The site on this formyltransferase domain-containing protein posed a mixed chemical problem: a helical patch of nonpolar side chains lay next to a loop and among charges of both signs. A small binder had to cover the patch while accommodating the polar groups around it.

Target sequence: MNSALNCSITLSTKTAPVTACSNKLRIALFGSYYRGFHVLNEILDGPLHEKLHLVGVATDDPRSTFISRDKRVWQYPHTVVEATMVQDLAKRHNVPVFTGRVKTPEFYEIFEQEWRPDYCIMATFGQRIDPRLYNYPAAGFFNLHPSDNAGWPSRYAGGNPFKHLIQDNADFCVLTLHRVDDGFDTGERIAISERIYIPPGASVTDMHKTSSPLAAPLVRSHLQQVLQSKLNQVAAAK

Starting binder: MILVKIEPENAKEYSDDTEDHLKVRYGLTDLRFEIINGDTVKVYKDGEPLTEKEREIIREVVNFVAVVKGWKIRIVGDN

Modelled complex:
């Protein structure tokens, strides 16, 4: 028996390709590198996967001519696997991938007409998101950002937070899940990860590698809350 | 040495990506990579055994690359 109960793609393909999975939460990922990979894998292969529809991935390919090497992670040495891991995983699952500029008529059309996400998550992404994008998803647009958990907004808001944490000799950090708005990583804080040890001598790359697995349970827990909220709204409307 | 069995059609790319990651990320630049019988990637050093620390790193990386690429592998030699 095929997975017909997960999505009605065959029944909806003739009328509207995007309505084939209308009872699933539509998700777009804006993500690169280790954090993008771990979040992507959680959505595709985690315990909620049958309730989710990953509709598109925007990712930073450092080989694109408009992506500068001085962005957070791409200023550091990186391997072929690291540069392509998000794109490769998405393509293997037949998920549309976009590597161009996201504040363009081309992307707005793709995002609003084809992807139509209910929920967006950003996990290591080199482009700033504008109000047209972050106000679109009804469930919200969120980001994962490292912080020292010494208050909110974090004093490590903005680019390359691991560099600054290391320079300040911080012993620990957390990943913070927060709402995206006009501020640089200062929107409503939703949740934090367990503490992440910063070893003496750690590099920025080391911190991306060791912290990124913790993004998965953080996103999973939030998606569970979003899915439960939809169920409660349906029950209340009866 | 470490011996990793993989589907023949993936062996070349797997070997190249694994070598790149080990050399760039871990600085293991004296490792050698050889494909045996078209389906087995051998990771070794000329004229000397791998240390236990080196084997631990290699095991981690060979699994990581396989997971990222979506390839099935099996470690069939580890000494």
């Amino acid at each position: 028996m095929n997975s017909a109960l997960n999505c009605s793609i065959t029944l909806s393909t003739k009328t509207a390709p995007v309505t084939a999975c209308s009872n699933k939460l539509r998700i777009a990922l804006f993500g690169s590198y280790y954090r993008g990979f771990h979040v992507l894998n959680e959505i595709l292969d985690g315990p909620l996967h049958e309730k989710l529809h990953l509709v598109g991935v925007a990712t930073d390919d450092p080989r694109s001519t408009f992506i500068s090497r001085d962005k957070r992670v791409w200023q550091y040495p990186h391997t072929v696997v690291e540069a392509t891991m998000v794109q490769d995983l998405a393509k293997r699952h037949n998920v549309p991938v976009f590597t161009g500029r996201v504040k363009t008529p081309e992307f707005y059309e793709i995002f609003e007409q084809e992807w139509r996400p209910d929920y967006c998550i950003m996990a290591t992404f080199g482009q700033r998101i504008d109000p047209r994008l972050y106000n679109y998803p009804a469930a919200g647009f969120f980001n994962l950002h490292p912080s020292d958990n010494a208050g909110w907004p974090s004093r490590y808001a903005g680019g390359n937070p691991f560099k600054h944490l290391i320079q300040d000799n911080a012993d620990f950090c957390v990943l913070t899940l927060h709402r995206v708005d006009d501020g640089f990583d200062t929107g409503e804080r939703i949740a934090i990860s367990e503490r992440i040890y910063i070893p003496p001598g750690a590099s920025v790359t080391d911190m991306h590698k060791t912290s990124s697995p913790l993004a998965a349970p953080l996103v999973r827990s939030h998606l569970q809350q979003v899915l439960q909220s939809k169920l409660n709204q349906v029950a209340a409307a009866k | 040495m470490i011996l990793v069995k993989i589907e023949p059609e993936n062996a070349k790319e797997y070997s190249d990506d694994t070598e790149d990651h080990l050399k760039v990320r871990y600085g293991l630049t004296d490792l050698r990579f050889e494909i045996i019988n078209g389906d087995t990637v051998k990771v070794y050093k000329d004229g000397e055994p791998l240390t236990e620390k080196e084997r631990e790193i290699i095991r981690e990386v060979v699994n990581f690359v396989a997971v990222v690429k979506g390839w099935k592998i099996r470690i069939v030699g580890d000494n």

All structures and outcomes here reflect a prediction model's view of the interface, with nothing measured in a laboratory.

The binder began with two helices against the site. Helix 1 followed the target from Pro77 to Glu82 and reached its Thr205 and Lys209. Helix 2 covered the target's Tyr34, Phe37, Val81 and Met85 and met its Asp88 and Arg92. Each trial changed the running best, initially this starting design, and was compared with it.

Trial 1, Val24Lys + Gly70Arg, was predicted to be severely damaging. Val24 in helix 1 had rested on the target's Thr79, while Gly70, in a loop, had only grazed the target's Arg92. The variant had no reliable placement. Repulsion between the arginines was possible, but neither change was tested alone.

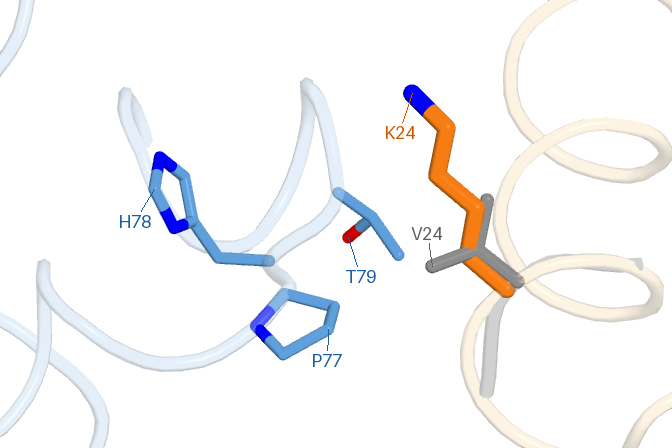
Val24Lys overlaid on the earlier pose near the target's Pro77, His78 and Thr79, with the old side chain gray, the new one orange and target residues blue. Only one of the repeated predictions is pictured each time, with dashes for its possible hydrogen bonds; a bond that most other predictions lack is treated as absent in the text.

In trial 2, Arg25Glu was expected to reduce affinity sharply. From helix 1, Arg25 had formed a hydrogen bond to the backbone of the target's Pro77 and a salt bridge with its Glu82. Glutamate lost both and put a like charge beside Glu82, which a new salt bridge with the target's Lys209 apparently could not offset. The binder's Tyr26 also lost its hydrogen bond to Lys209.

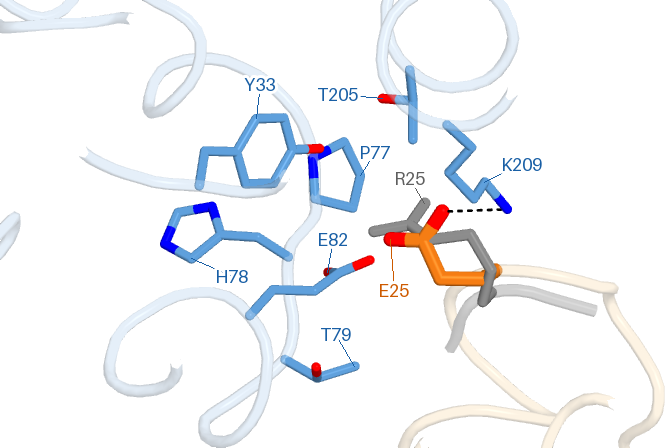
Arg25Glu with the target's Pro77, Glu82 and Lys209.

Phe64Tyr + Val67Met, in trial 3, had a strongly negative predicted effect. In helix 2, Phe64 had lain against the target's Tyr34, Val81 and Met85, and Val67 had just brushed its Arg92. A hydroxyl might suit that nonpolar patch poorly, but with two changes and no dependable pose, the cause stayed open.

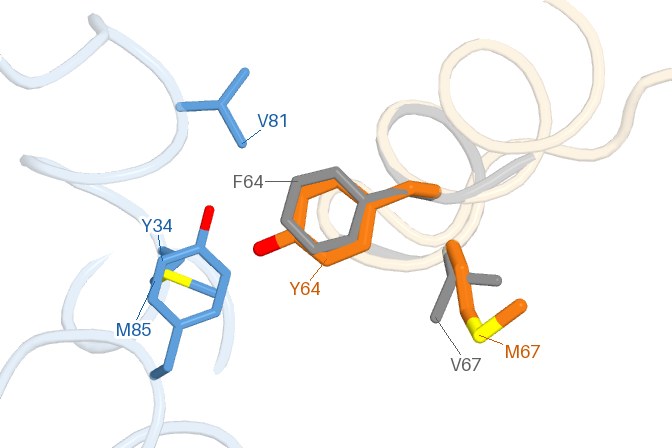
Phe64Tyr + Val67Met overlaid on the earlier pose, with the target's Tyr34, Val81 and Met85.

Trial 4, Arg25Met, was predicted to destabilize the complex greatly. Methionine still touched the target's Glu82, Thr205 and Lys209, but made neither the salt bridge nor the bond to its Pro77. Hydrogen bonds from the binder's Asp20 and Tyr26 also disappeared. Filling the space without a positive, hydrogen-bonding tip seemed insufficient.

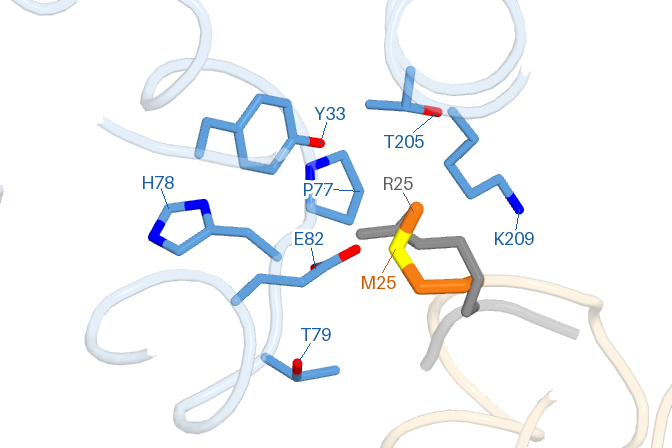
Arg25Met among the target's Pro77, Glu82, Thr205 and Lys209.

With Asp20Glu + Val67Ile in trial 5, predicted affinity increased, and the pair became the running best. Glu20 in helix 1 kept aspartate's contact with the target's Thr79 and its hydrogen bond to the backbone of the target's Val80. Ile67 gained a hydrogen bond from its own backbone to the target's Arg92. Either change could have been responsible.

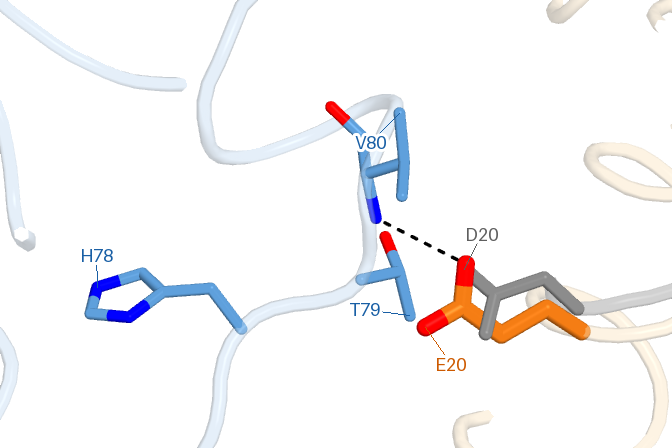
Asp20Glu beside the target's His78, Thr79 and Val80.

In trial 6, Ile67Phe was predicted to be highly damaging. Isoleucine had made that backbone bond to the target's Arg92, whereas the phenylalanine variant found no convincing pose. The ring may have been too bulky for a position that accepted smaller, branched side chains.

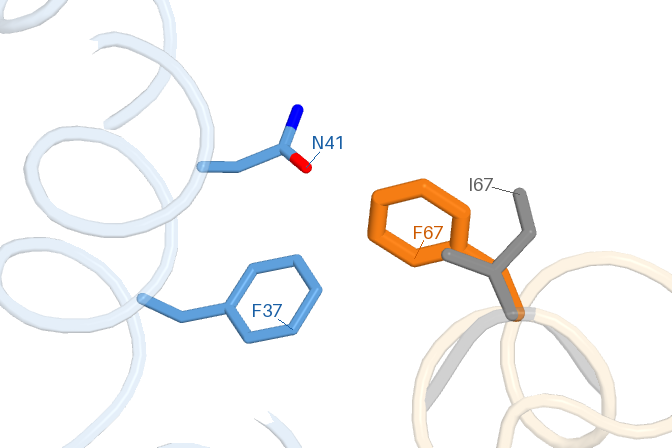
Ile67Phe overlaid on the earlier pose near the target's Phe37 and Asn41.

For Glu20Asp + His21Asp in trial 7, predicted affinity decreased steeply. Position 20 kept its contacts. His21 in helix 1 had hydrogen-bonded to the target's Thr79 and leaned on its Glu82; aspartate lost these interactions and brought a negative charge close to Glu82. That made His21Asp the likelier cause, though it was not isolated.

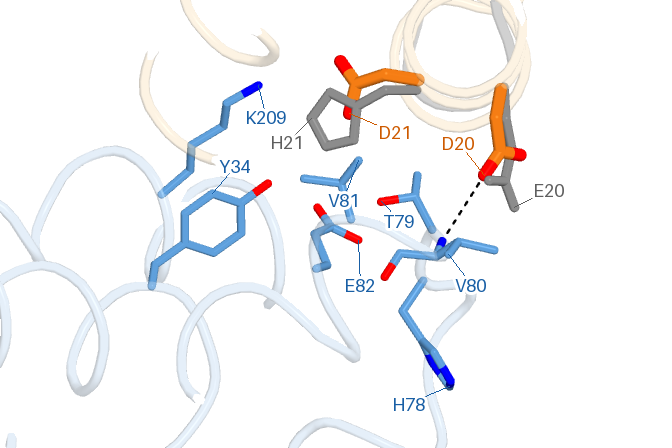
Glu20Asp + His21Asp with the target's Thr79, Val80 and Glu82.

Trial 8, Glu20Gln, was predicted to be tolerated, with essentially no difference, and Glu20 stayed. The amide preserved the contact with the target's Thr79 and the bond to its Val80 backbone. This suggested that the position could do its job without a charge.

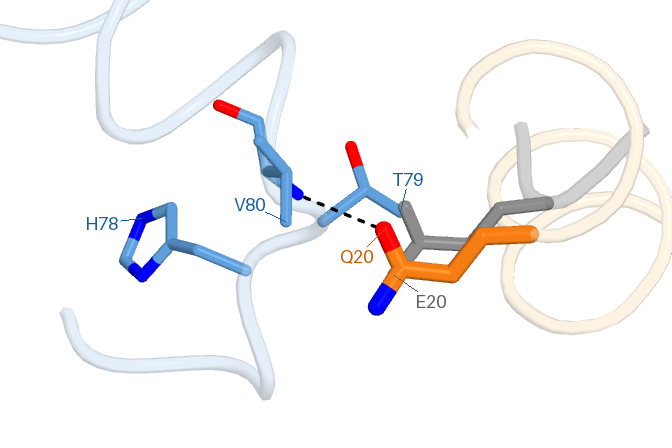
Glu20Gln next to the target's Thr79 and Val80.

The predicted effect of Gly70Glu in trial 9 was strongly negative. Glycine had scarcely reached the target's Arg92, and although glutamate offered an opposite charge, the binder could not be placed reliably. With arginine also unsuccessful here, albeit in a pair, the loop perhaps needed glycine's small size or backbone freedom.

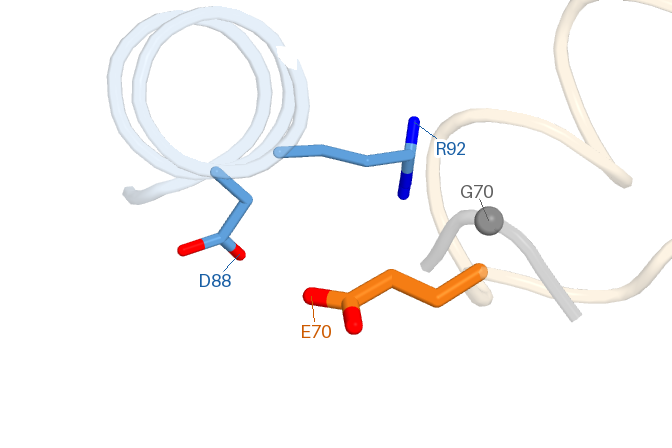
Gly70Glu near the target's Asp88 and Arg92.

Asp17Leu, in trial 10, was predicted to be advantageous and was carried forward. Aspartate in helix 1 had touched only the target's Val81, while leucine rested on both Val81 and its neighbor Val80. A hydrocarbon side chain probably suited these valines better than a carboxylate, which is costly to shield from water.

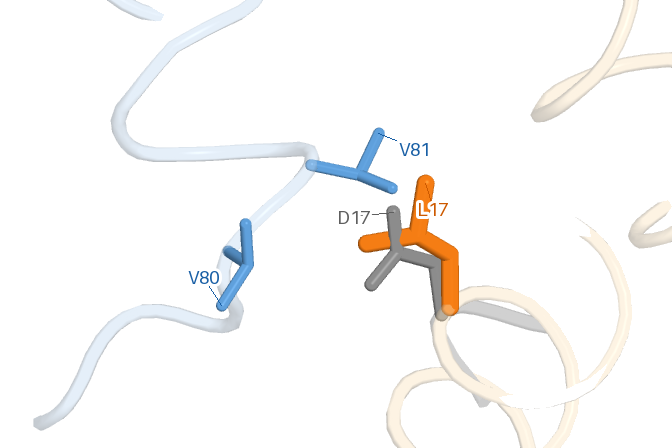
Asp17Leu against the target's Val80 and Val81.

Trial 11, Arg25Lys + Lys69Arg, was predicted to stabilize the complex and became the running best. Lys25 kept the bonds to the target's Pro77 and Glu82, trading contact with its Thr205 for its Thr79. Arg69 in helix 2 retained the salt bridge to the target's Asp88 and the backbone bond to its Arg92, and now also packed against Asp88. Elsewhere, the binder's Glu60 paired with the target's Lys209, and the binder's Val24 reached Pro77. This trial alone could not divide the credit.

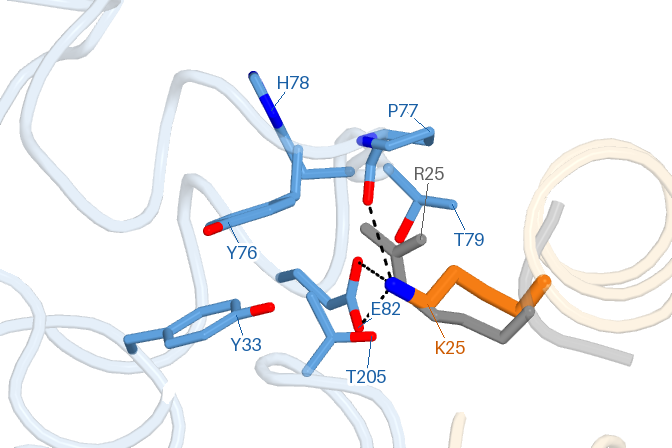
Arg25Lys with the target's Pro77, Thr79, Glu82 and Thr205.

In trial 12, Val24Arg was expected to reduce affinity. Arginine stayed on the target's Thr79 and added a hydrogen bond to the backbone of its His78, but gave up valine's contact with its Pro77. Compact nonpolar packing seemed worth more here than the extra bond.

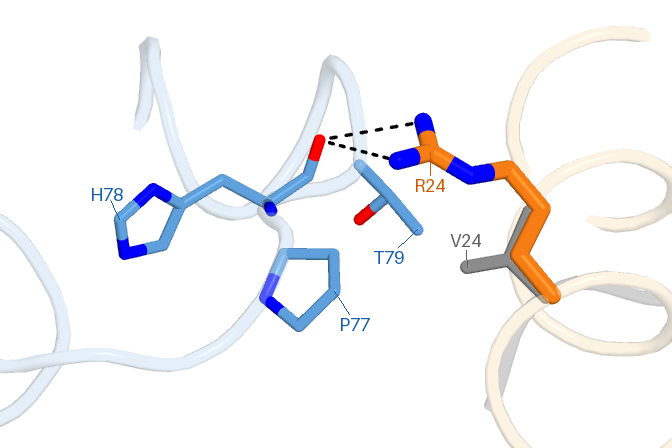
Val24Arg beside the target's Pro77, His78 and Thr79.

Glu20Val + Arg69Asp, in trial 13, was predicted to destabilize the complex severely. No trustworthy pose emerged. Valine's side chain could not hydrogen-bond to the target's Val80, and aspartate would have faced a like charge at the target's Asp88. Either could have contributed.

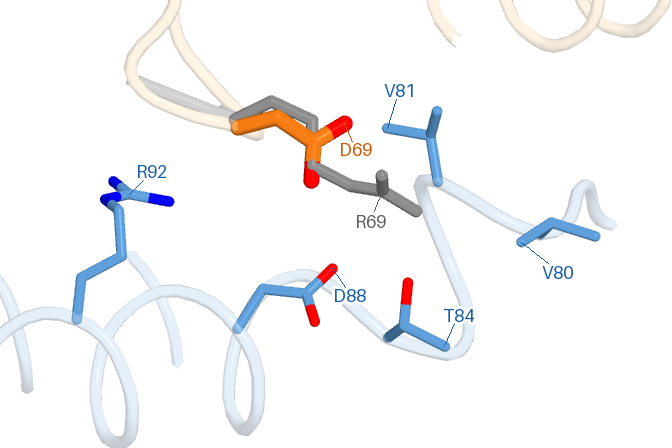
Arg69Asp overlaid on the earlier pose near the target's Asp88 and Arg92.

Trial 14, Arg69Lys, left predicted affinity about unchanged, so Arg69 remained. Lysine lost the extra packing but kept the salt bridge to the target's Asp88 and the backbone bond to its Arg92. Either positive residue seemed adequate, which pointed to Arg25Lys as the main source of the gain in trial 11.

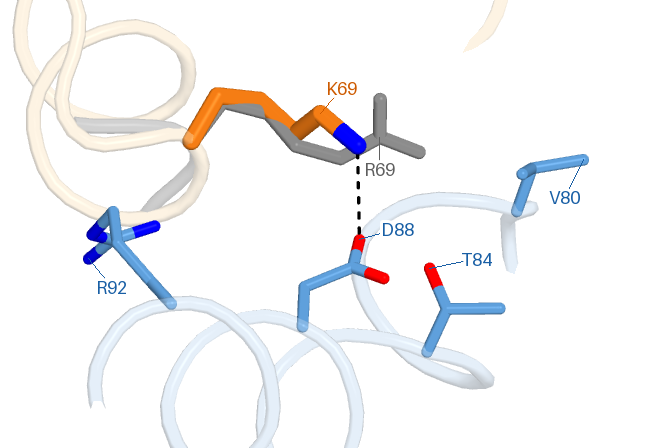
Arg69Lys with the target's Asp88 and Arg92.

Val68Leu in trial 15 was predicted to be very damaging. Val68 in helix 2 had nestled against the target's Phe37, Val81 and Met85, with its backbone bonded to the target's Arg92. Leucine gave no credible pose. Since both residues are nonpolar, the likely difficulty was extra length or different branching in a tight space.

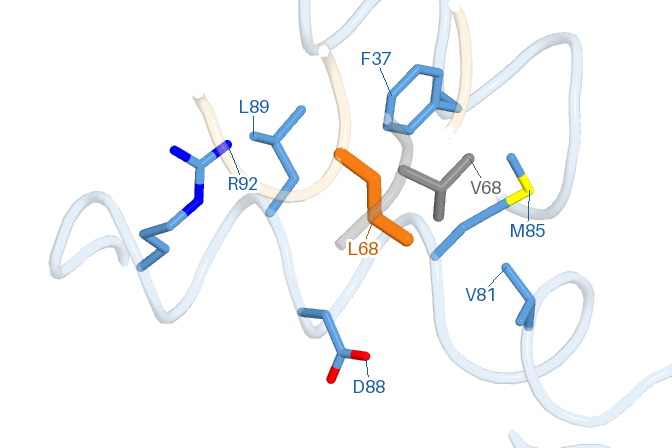
Val68Leu among the target's Phe37, Val81, Met85 and Leu89.

With Glu20Phe + Arg69Glu in trial 16, predicted affinity decreased drastically, and the binder's position was again uncertain. As in trial 13, the pair removed the hydrogen-bonding group facing the target's Val80 and reversed the charge facing its Asp88. The two effects could not be separated.

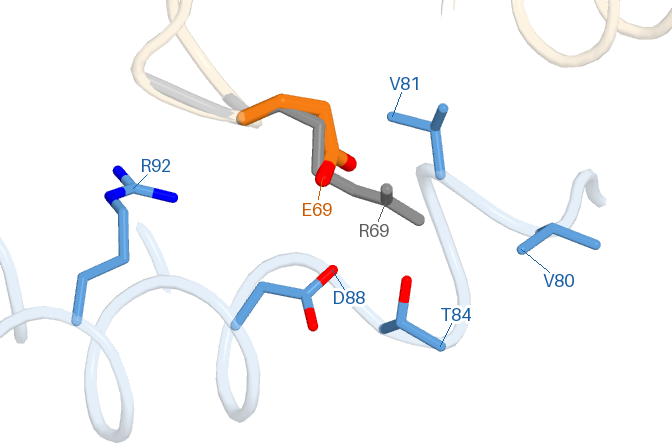
Arg69Glu overlaid on the earlier pose near the target's Thr84, Asp88 and Arg92.

Trial 17, Leu17Glu, had a large negative predicted effect. It replaced leucine's nonpolar cover over the target's Val80 and Val81 with a carboxylate, and no reliable pose remained. This fitted a preference for hydrocarbon, although the contacts did not explain why the original aspartate had allowed a pose.

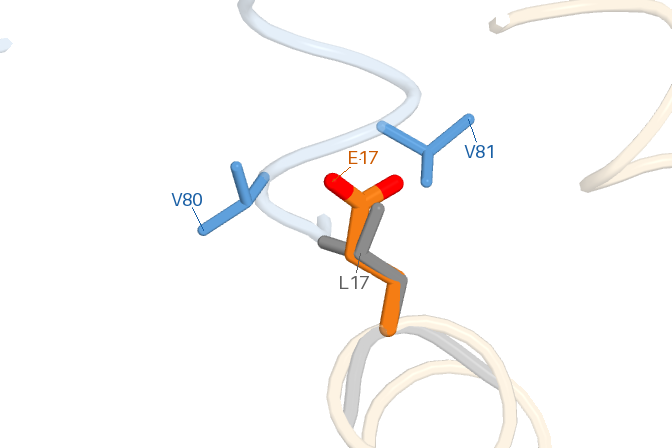
Leu17Glu overlaid on the earlier pose at the target's Val80 and Val81.

In trial 18, Lys25Glu was expected to reduce affinity greatly. The bonds to the target's Pro77 and Glu82 gave way to like charges at close range, and the binder's Glu60 lost its salt bridge with the target's Lys209. As in trial 2, repulsion from Glu82 probably compounded the lost bonds.

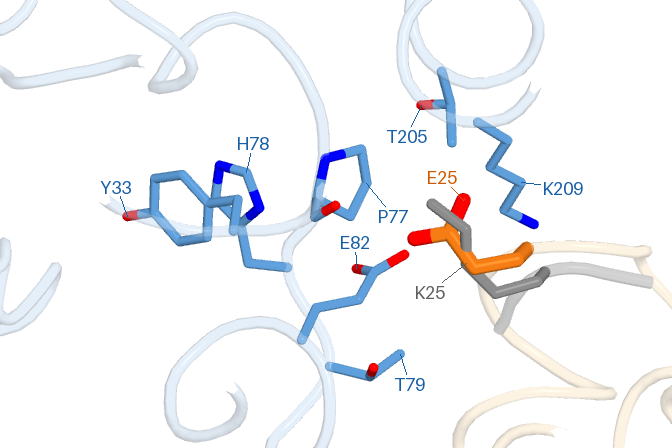
Lys25Glu with the target's Pro77, Glu82 and Lys209.

The best design overall came from trial 11 and carried Asp17Leu + Asp20Glu + Arg25Lys + Val67Ile + Lys69Arg. Its interface was modelled with confidence, and its predicted affinity was far above that of the starting design.

Final binder: MILVKIEPENAKEYSDLTEEHLKVKYGLTDLRFEIINGDTVKVYKDGEPLTEKEREIIREVVNFVAIVRGWKIRIVGDN

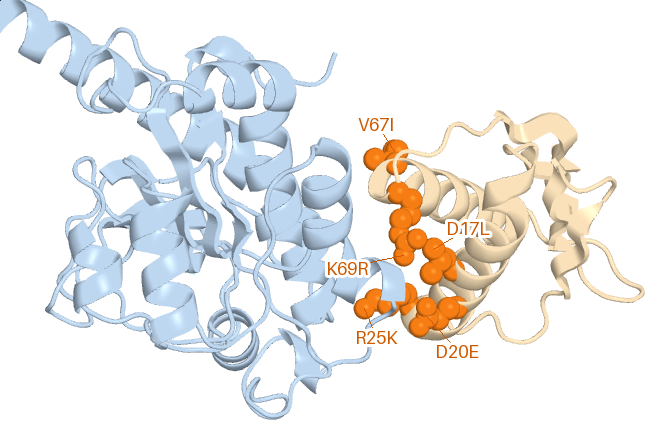
The whole final complex, with the target pale blue, the binder pale orange and side chains that differ from the start as orange spheres.

On the binder's helix 1, the predictions favored leucine at 17 over the target's Val80 and Val81, glutamate or glutamine at 20 for its Val80 backbone, and valine at 24 against its Pro77 and Thr79. Position 25 needed a positive hydrogen-bond donor for the target's Pro77 and Glu82, with lysine apparently best. On helix 2, they favored isoleucine at 67, valine at 68 in the nonpolar patch, and lysine or arginine at 69 opposite the target's Asp88. The binder's His21 and Phe64, altered only in pairs, also carried the modelled interface, as did its untested Tyr26, Glu60 and Val65. The predictions argued against acidic side chains facing the target's valines, Glu82 or Asp88, and, in the binder, against methionine at 25, long basic residues at 24, more bulk than Ile67 or Val68, and charged replacements for Gly70.